The binder covers a surface of the ABM domain-containing protein from Eubacteriales that is built from a helical stretch and neighbouring strands, with charged and polar side chains set among nonpolar ones. All structures and effects described here come from computation, not from experiment.

Target sequence: MLTWNVTYHTKPGQRTAFYEALTQLGVRENSLQEEGSVKYDYYFDAQDPNALLLVETWTEPALQEAHCQTELFARLQVLKVKYCADVTIDKFNY

Starting antibody Fv: VH: QVQLQESGPGLVKPSQTLSLTCSFSGFSLSKDEVDPGWIRQPSGKGLEWLAHIKDDDRTRYNPSLKSRLTISKDTSKNQVSLKITSVTAADTAVYFCAHIDDFTPLLDYWGQGTLVTVSS VL: DIQMTQSTSSLSASVGDRVTITCRASQSVLELLNWYQQKPGKAVKLLIYYAEYLQSGVPSRFSGSGSGTDYTLTISSLQQEDFATYFCQQSLFGRYTFGQGTKLEIK

Structure prediction before any mutation:
Amino acid sequence: MLTWNVTYHTKPGQRTAFYEALTQLGVRENSLQEEGSVKYDYYFDAQDPNALLLVETWTEPALQEAHCQTELFARLQVLKVKYCADVTIDKFNY
Amino acid sequence: QVQLQESGPGLVKPSQTLSLTCSFSGFSLSKDEVDPGWIRQPSGKGLEWLAHIKDDDRTRYNPSLKSRLTISKDTSKNQVSLKITSVTAADTAVYFCAHIDDFTPLLDYWGQGTLVTVSS
Amino acid sequence: DIQMTQSTSSLSASVGDRVTITCRASQSVLELLNWYQQKPGKAVKLLIYYAEYLQSGVPSRFSGSGSGTDYTLTISSLQQEDFATYFCQQSLFGRYTFGQGTKLEIK
């Protein structure tokens, strides 16, 4: 099991727009259909209005790597650069 | 601030192994989220990506060269290394190391390059 | 592998000219297309990323555009320091391939 806590640090005032773009692209729904996807959920940070948390869980590290080889992920990279200033990742294996 | 410096043998004989080292300053391979990599440019030709190593030690290789390449890092020395086995004259090039930003995965900083010549 | 083609290997221009350099991918690269500047004896410099975003410290006379398979780098008013070789590069799926380069020379 692999879980990543991916914190998107959005540009000021851009969190809602970023989340709406992710929703329109269908990132969550399509990622959950991939082999080995267990969890792919977004959370708004209660204290930081410019932070959006993704918690993603995969059965195997290689399947998360395969997720990064998709057209969906490529389009996500473009959205990330448009709406975010930085990303931090906390990685957990269990 | 961020600086990358390549070190290499200058001259290598055919069939030998080419070894390159890149030293980083201005960030830490052990603490920062960085994916160092290698690109080469044969004389009068374009750029060719060779390999990079991710902050979690996963490796990525150019498929056309994968069987001959090994990338590794030494976090205690803040260095990344590349080995190319069974070299020929076609491996004569300027070799660059580069910094790949984990956020954008862009080759945002490059070293100045080191020339390696494969000759008898 | 995705092949990147810069059909023009050399381009002559004068200071003050508007210059465009083109790059074509063998398949869509989904705007994951970057531009680099190379001068002899100097480190390669990133100019434009993801087709249109200007790298920090790069003059605003540089701009990029395109989508799918076709991309352009534009220099709106050429300066003496802009004579260099320009490479496009795609980063789709964590693999990097470069165009052959376009050398911009003084006319």

Binder residues are marked HC (heavy chain) or LC (light chain), and numbering runs sequentially along each chain. Each trial modifies the incumbent, the best design so far, and its mutations are carried forward only if they improve on it.

## Trial 1: HC 60 and LC 53

According to the structural model, R to L at HC position 60 with Y to D at LC position 53 greatly decreases binding. HC R60 gives up its salt bridge to target E65, and LC Y53 its packing against target V81. Their neighbours HC R58 and LC Y49 also lose hold of E65 and V81 respectively, so the cost could arise at either patch.

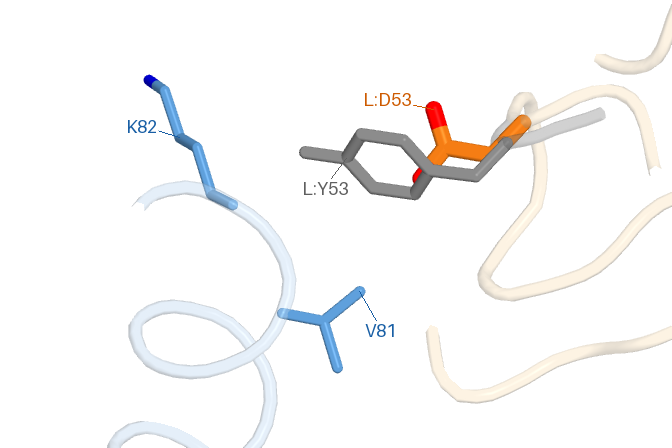
Y to D at LC position 53 beside target V81 and K82, with the old side chain gray, the new one orange and target residues blue. Only one of the repeated predictions is pictured each time, with dashes for its possible hydrogen bonds; only those that persist from model to model count as bonds in the text.

## Trial 2: HC 60 and LC 93

The variant with R to K at HC position 60 and F to N at LC position 93 is predicted to bind less strongly than the incumbent. Lysine keeps the charge but only grazes target E65. In LC CDR3, asparagine still lies against target Q69, but the hydrogen bond to Q69 and the packing on T70 are gone. Either mutation could be responsible.

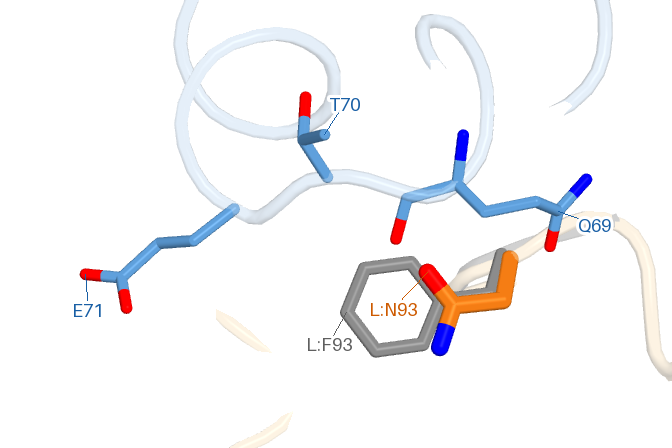
F to N at LC position 93, with target Q69, T70 and E71.

## Trial 3: HC 32

Here D to R at HC position 32 is examined, and computed binding is essentially unaffected. The CDR1 aspartate has no lasting contact, and arginine merely brushes target I89 and D90, probably too lightly for the reversed charge to matter.

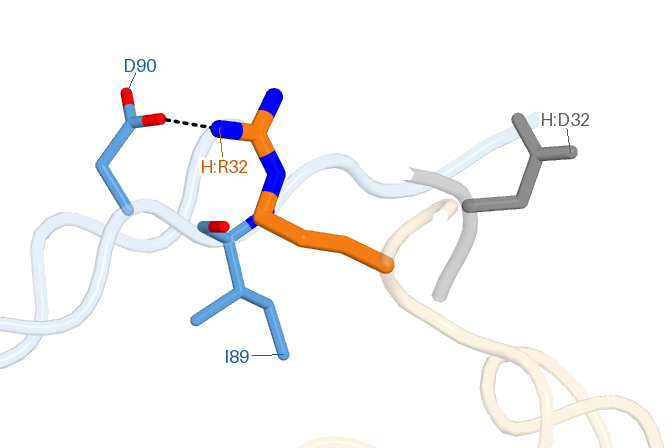
D to R at HC position 32 near target I89 and D90, with the old binder laid onto the new pose.

## Trial 4: LC 30

In the model, L to F at LC position 30 leaves binding about the same. This CDR1 leucine rests on target E71, while the larger ring also reaches A74 and R75. The wider contact brings no evident benefit.

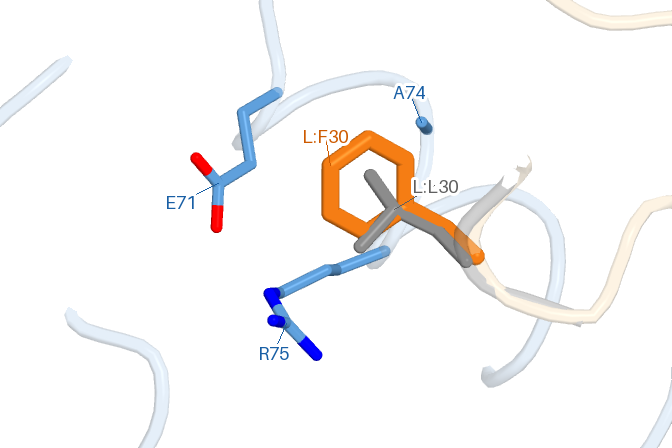
L to F at LC position 30, with target E71, A74 and R75.

## Trial 5: HC 34 and LC 94

The variant with V to K at HC position 34 and G to F at LC position 94 is predicted to bind more strongly, and becomes the incumbent. Where glycine offers no side chain, the new LC CDR3 ring settles against target C68 and F73, both suitable nonpolar partners. HC R58 also gains a hydrogen bond to target Q64. HC position 34 makes no stable contact before or after, so the ring is the likelier cause, although it is not tested alone.

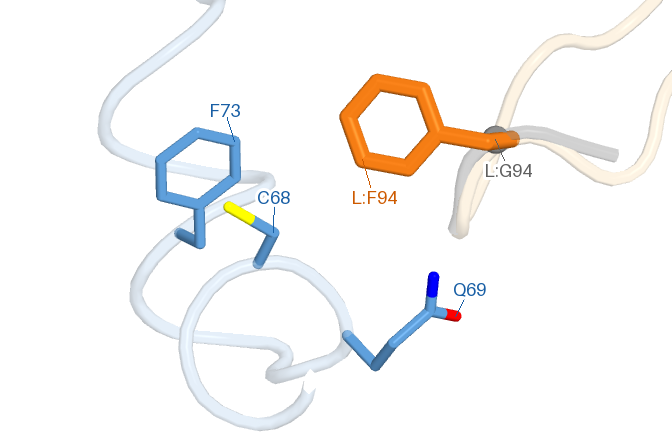
G to F at LC position 94, with target C68, Q69 and F73.

## Trial 6: HC 105 and LC 92

Here P to S at HC position 105 and L to Y at LC position 92 are examined together. Predicted binding is sharply diminished. Serine, like proline, only skims target Q77, while tyrosine makes fuller contact with target A74 than leucine does. Despite some gains elsewhere, LC F93 loses target T70 and LC F94 loses target F73. The bulky tyrosine may displace these neighbours, or removing proline may loosen HC CDR3.

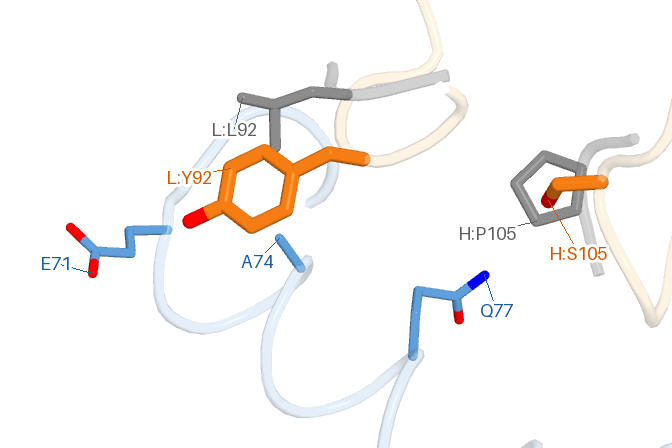
L to Y at LC position 92 and P to S at HC position 105, with target E71, A74 and Q77.

## Trial 7: HC 58 and LC 53

According to the model, R to F at HC position 58 with Y to S at LC position 53 greatly decreases binding. Phenylalanine touches target E65 but cannot replace arginine's salt bridge, and the contacts with target W4 and Q64 disappear. The small serine falls short of target V81. HC F103 also loses part of its grip, at target K80, A85 and D86, suggesting a disturbance beyond the mutated sites.

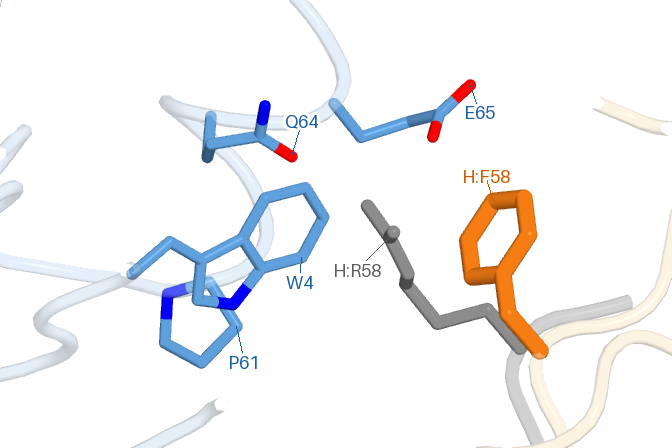
R to F at HC position 58, with target W4, P61, Q64 and E65.

## Trial 8: LC 30

L to F at LC position 30 is assessed again, now alongside LC F94; the variant is expected to bind about as strongly as the incumbent. The ring once more extends from target E71 to A74 and R75, while HC R58 lets go of target W4 and Q64.

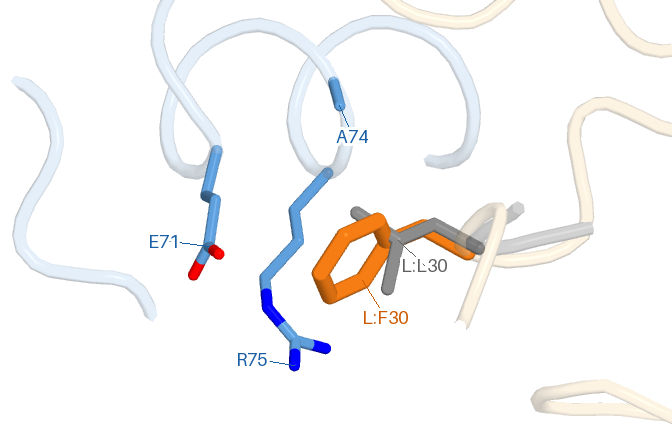
L to F at LC position 30, beside target E71, A74 and R75.

## Trial 9: HC 33 and LC 30

Here E to D at HC position 33 accompanies L to F at LC position 30. Modelled binding hardly changes. Shortening the acidic CDR1 side chain removes only a glancing contact with target I89, and the ring's added reach to target A74 and R75 again yields no apparent advantage.

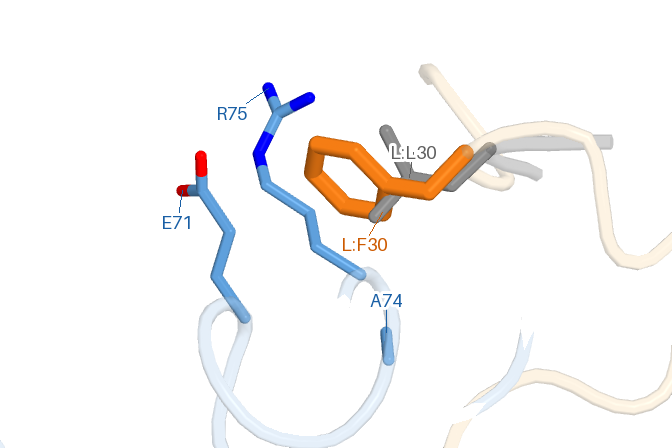
L to F at LC position 30, near target E71, A74 and R75.

## Trial 10: LC 53 and LC 94

In the model, Y to D at LC position 53 with F to T at LC position 94 greatly decreases binding. Target V81 loses both LC Y53 and LC Y49. Threonine trades the ring's packing on target C68 and F73 for a hydrogen bond to Q69, and LC L30 and LC L32 lose their contacts too. The new polar bond seems poor compensation for so much nonpolar packing.

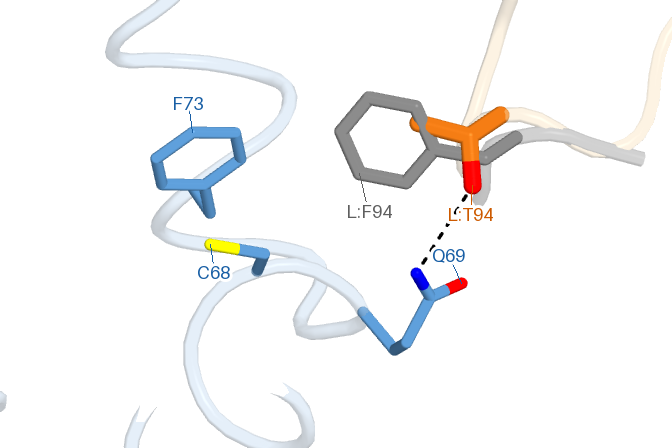
F to T at LC position 94, with target C68, Q69 and F73.

## Trial 11: HC 60

The variant with R to Y at HC position 60 is predicted to bind about as well as the incumbent. The CDR2 salt bridge to target E65 gives way to faint contact with E65 and Q69, and LC F94 slips off target C68. That bridge thus appears dispensable here, which casts suspicion on the LC mutations in trials 1 and 2.

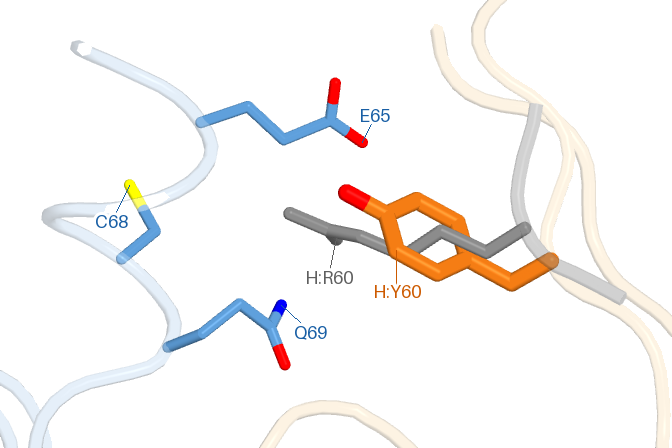
R to Y at HC position 60, with target E65, C68 and Q69.

## Trial 12: LC 32

Here L to H at LC position 32 is examined. Predicted binding is enhanced, and the variant becomes the incumbent. Histidine preserves the CDR1 leucine's packing on target A74 and adds a hydrogen bond to that residue's backbone, the only polar part an alanine offers. This plausibly explains the gain, which comes even though HC R58 releases target W4 and Q64.

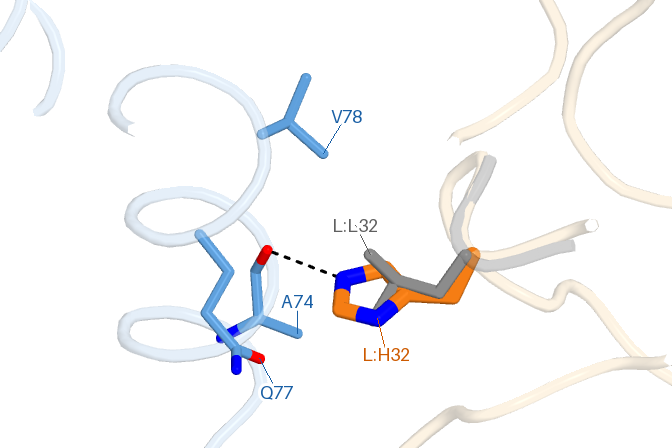
L to H at LC position 32, with target A74, Q77 and V78.

## Trial 13: LC 32

According to the model, H to T at LC position 32 decreases binding. Both the packing and the hydrogen bond at target A74 vanish. Threonine can form hydrogen bonds, but is probably too short to make this one.

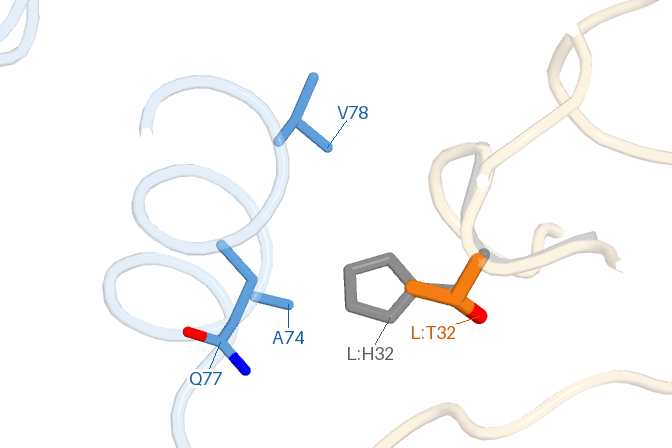
H to T at LC position 32, with target A74, Q77 and V78.

## Trial 14: HC 30

The variant with S to D at HC position 30 roughly matches the incumbent in computed binding. Neither side chain engages the target from this CDR1 site, so the added charge has no obvious partner.

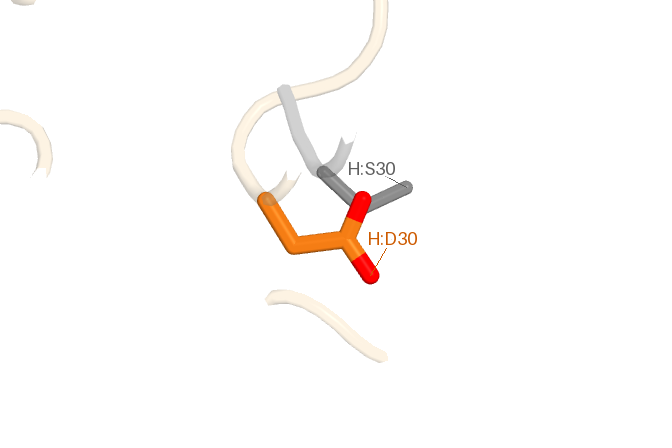
S to D at HC position 30, with no target residue close enough to draw.

## Trial 15: HC 32 and HC 58

Here D to R at HC position 32 is combined with R to K at HC position 58. Predicted binding is practically unaffected. The new arginine just reaches target I89 and D90, while lysine reduces the salt bridge with target E65 to a light touch. HC R60 still pairs with E65, which may cushion the loss.

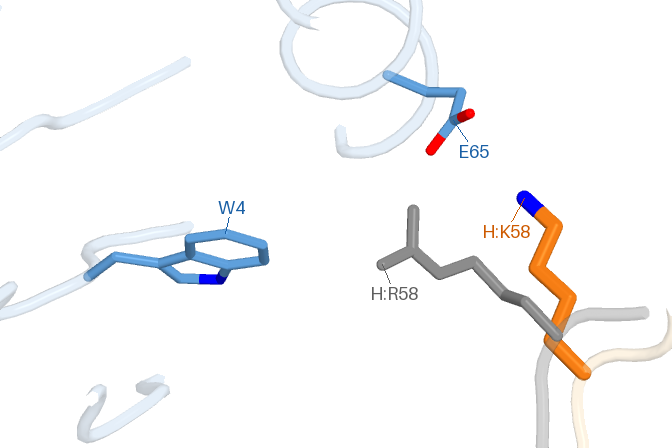
R to K at HC position 58, with target W4 and E65.

## Trial 16: LC 50

In the model, Y to F at LC position 50 leaves binding much as it is. Either CDR2 ring lies across target Q77, V78 and V81, suggesting that the hydroxyl adds little. Elsewhere, HC P105 gains packing on target Q77 and HC F103 loses its backbone hydrogen bond to target K80.

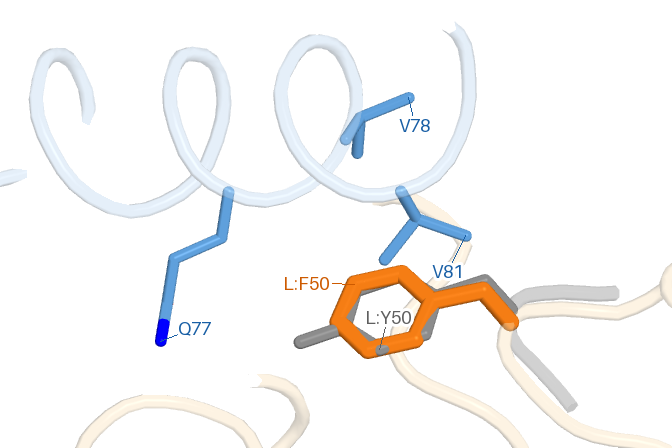
Y to F at LC position 50, with target Q77, V78 and V81.

## The resulting design

The best design is that of trial 12, which carries V to K at HC position 34, L to H at LC position 32 and G to F at LC position 94. It is predicted to bind far better than the starting design, and its interface is modelled with confidence.

Final sequence: VH: QVQLQESGPGLVKPSQTLSLTCSFSGFSLSKDEKDPGWIRQPSGKGLEWLAHIKDDDRTRYNPSLKSRLTISKDTSKNQVSLKITSVTAADTAVYFCAHIDDFTPLLDYWGQGTLVTVSS VL: DIQMTQSTSSLSASVGDRVTITCRASQSVLEHLNWYQQKPGKAVKLLIYYAEYLQSGVPSRFSGSGSGTDYTLTISSLQQEDFATYFCQQSLFFRYTFGQGTKLEIK

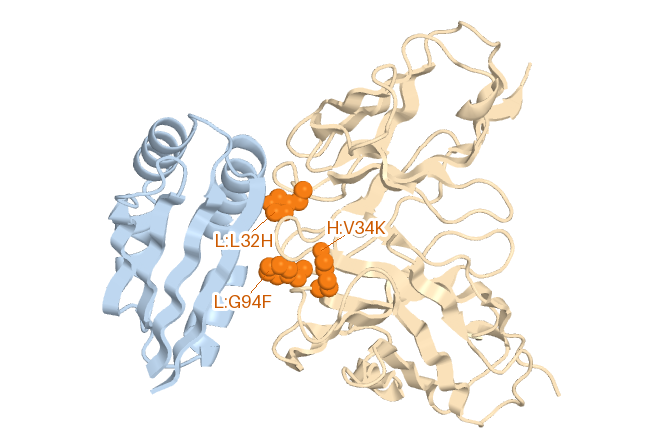
The whole final complex, with the target pale blue, the binder pale orange and side chains that differ from the start as orange spheres.

## What the target wants

The predictions favor aromatic packing along the target's helical surface. LC F94 covers target C68 and F73, LC F93 lies along target Q69 to E71, and rings at LC positions 49, 50 and 53 gather around target V81, with phenylalanine serving as well as tyrosine at 50. At LC position 32 they favor histidine, which both packs against target A74 and bonds to its backbone.

HC F103 rests on target K80 and C84 to V87, while HC D55 and HC D56 pair with target K91, although none of these is tested by mutation. HC R58 and HC R60 complement target E65, yet lysine at 58 or tyrosine at 60 is tolerated while the other arginine remains.

The predictions argue against small polar replacements for the rings at LC positions 53, 93 and 94, with the caution that each is tried only alongside another mutation. They also disfavor threonine at LC position 32 and the pairing of HC S105 with LC Y92. Extra bulk at LC position 30 and changes of charge at HC positions 30 and 32 offer no predicted gain.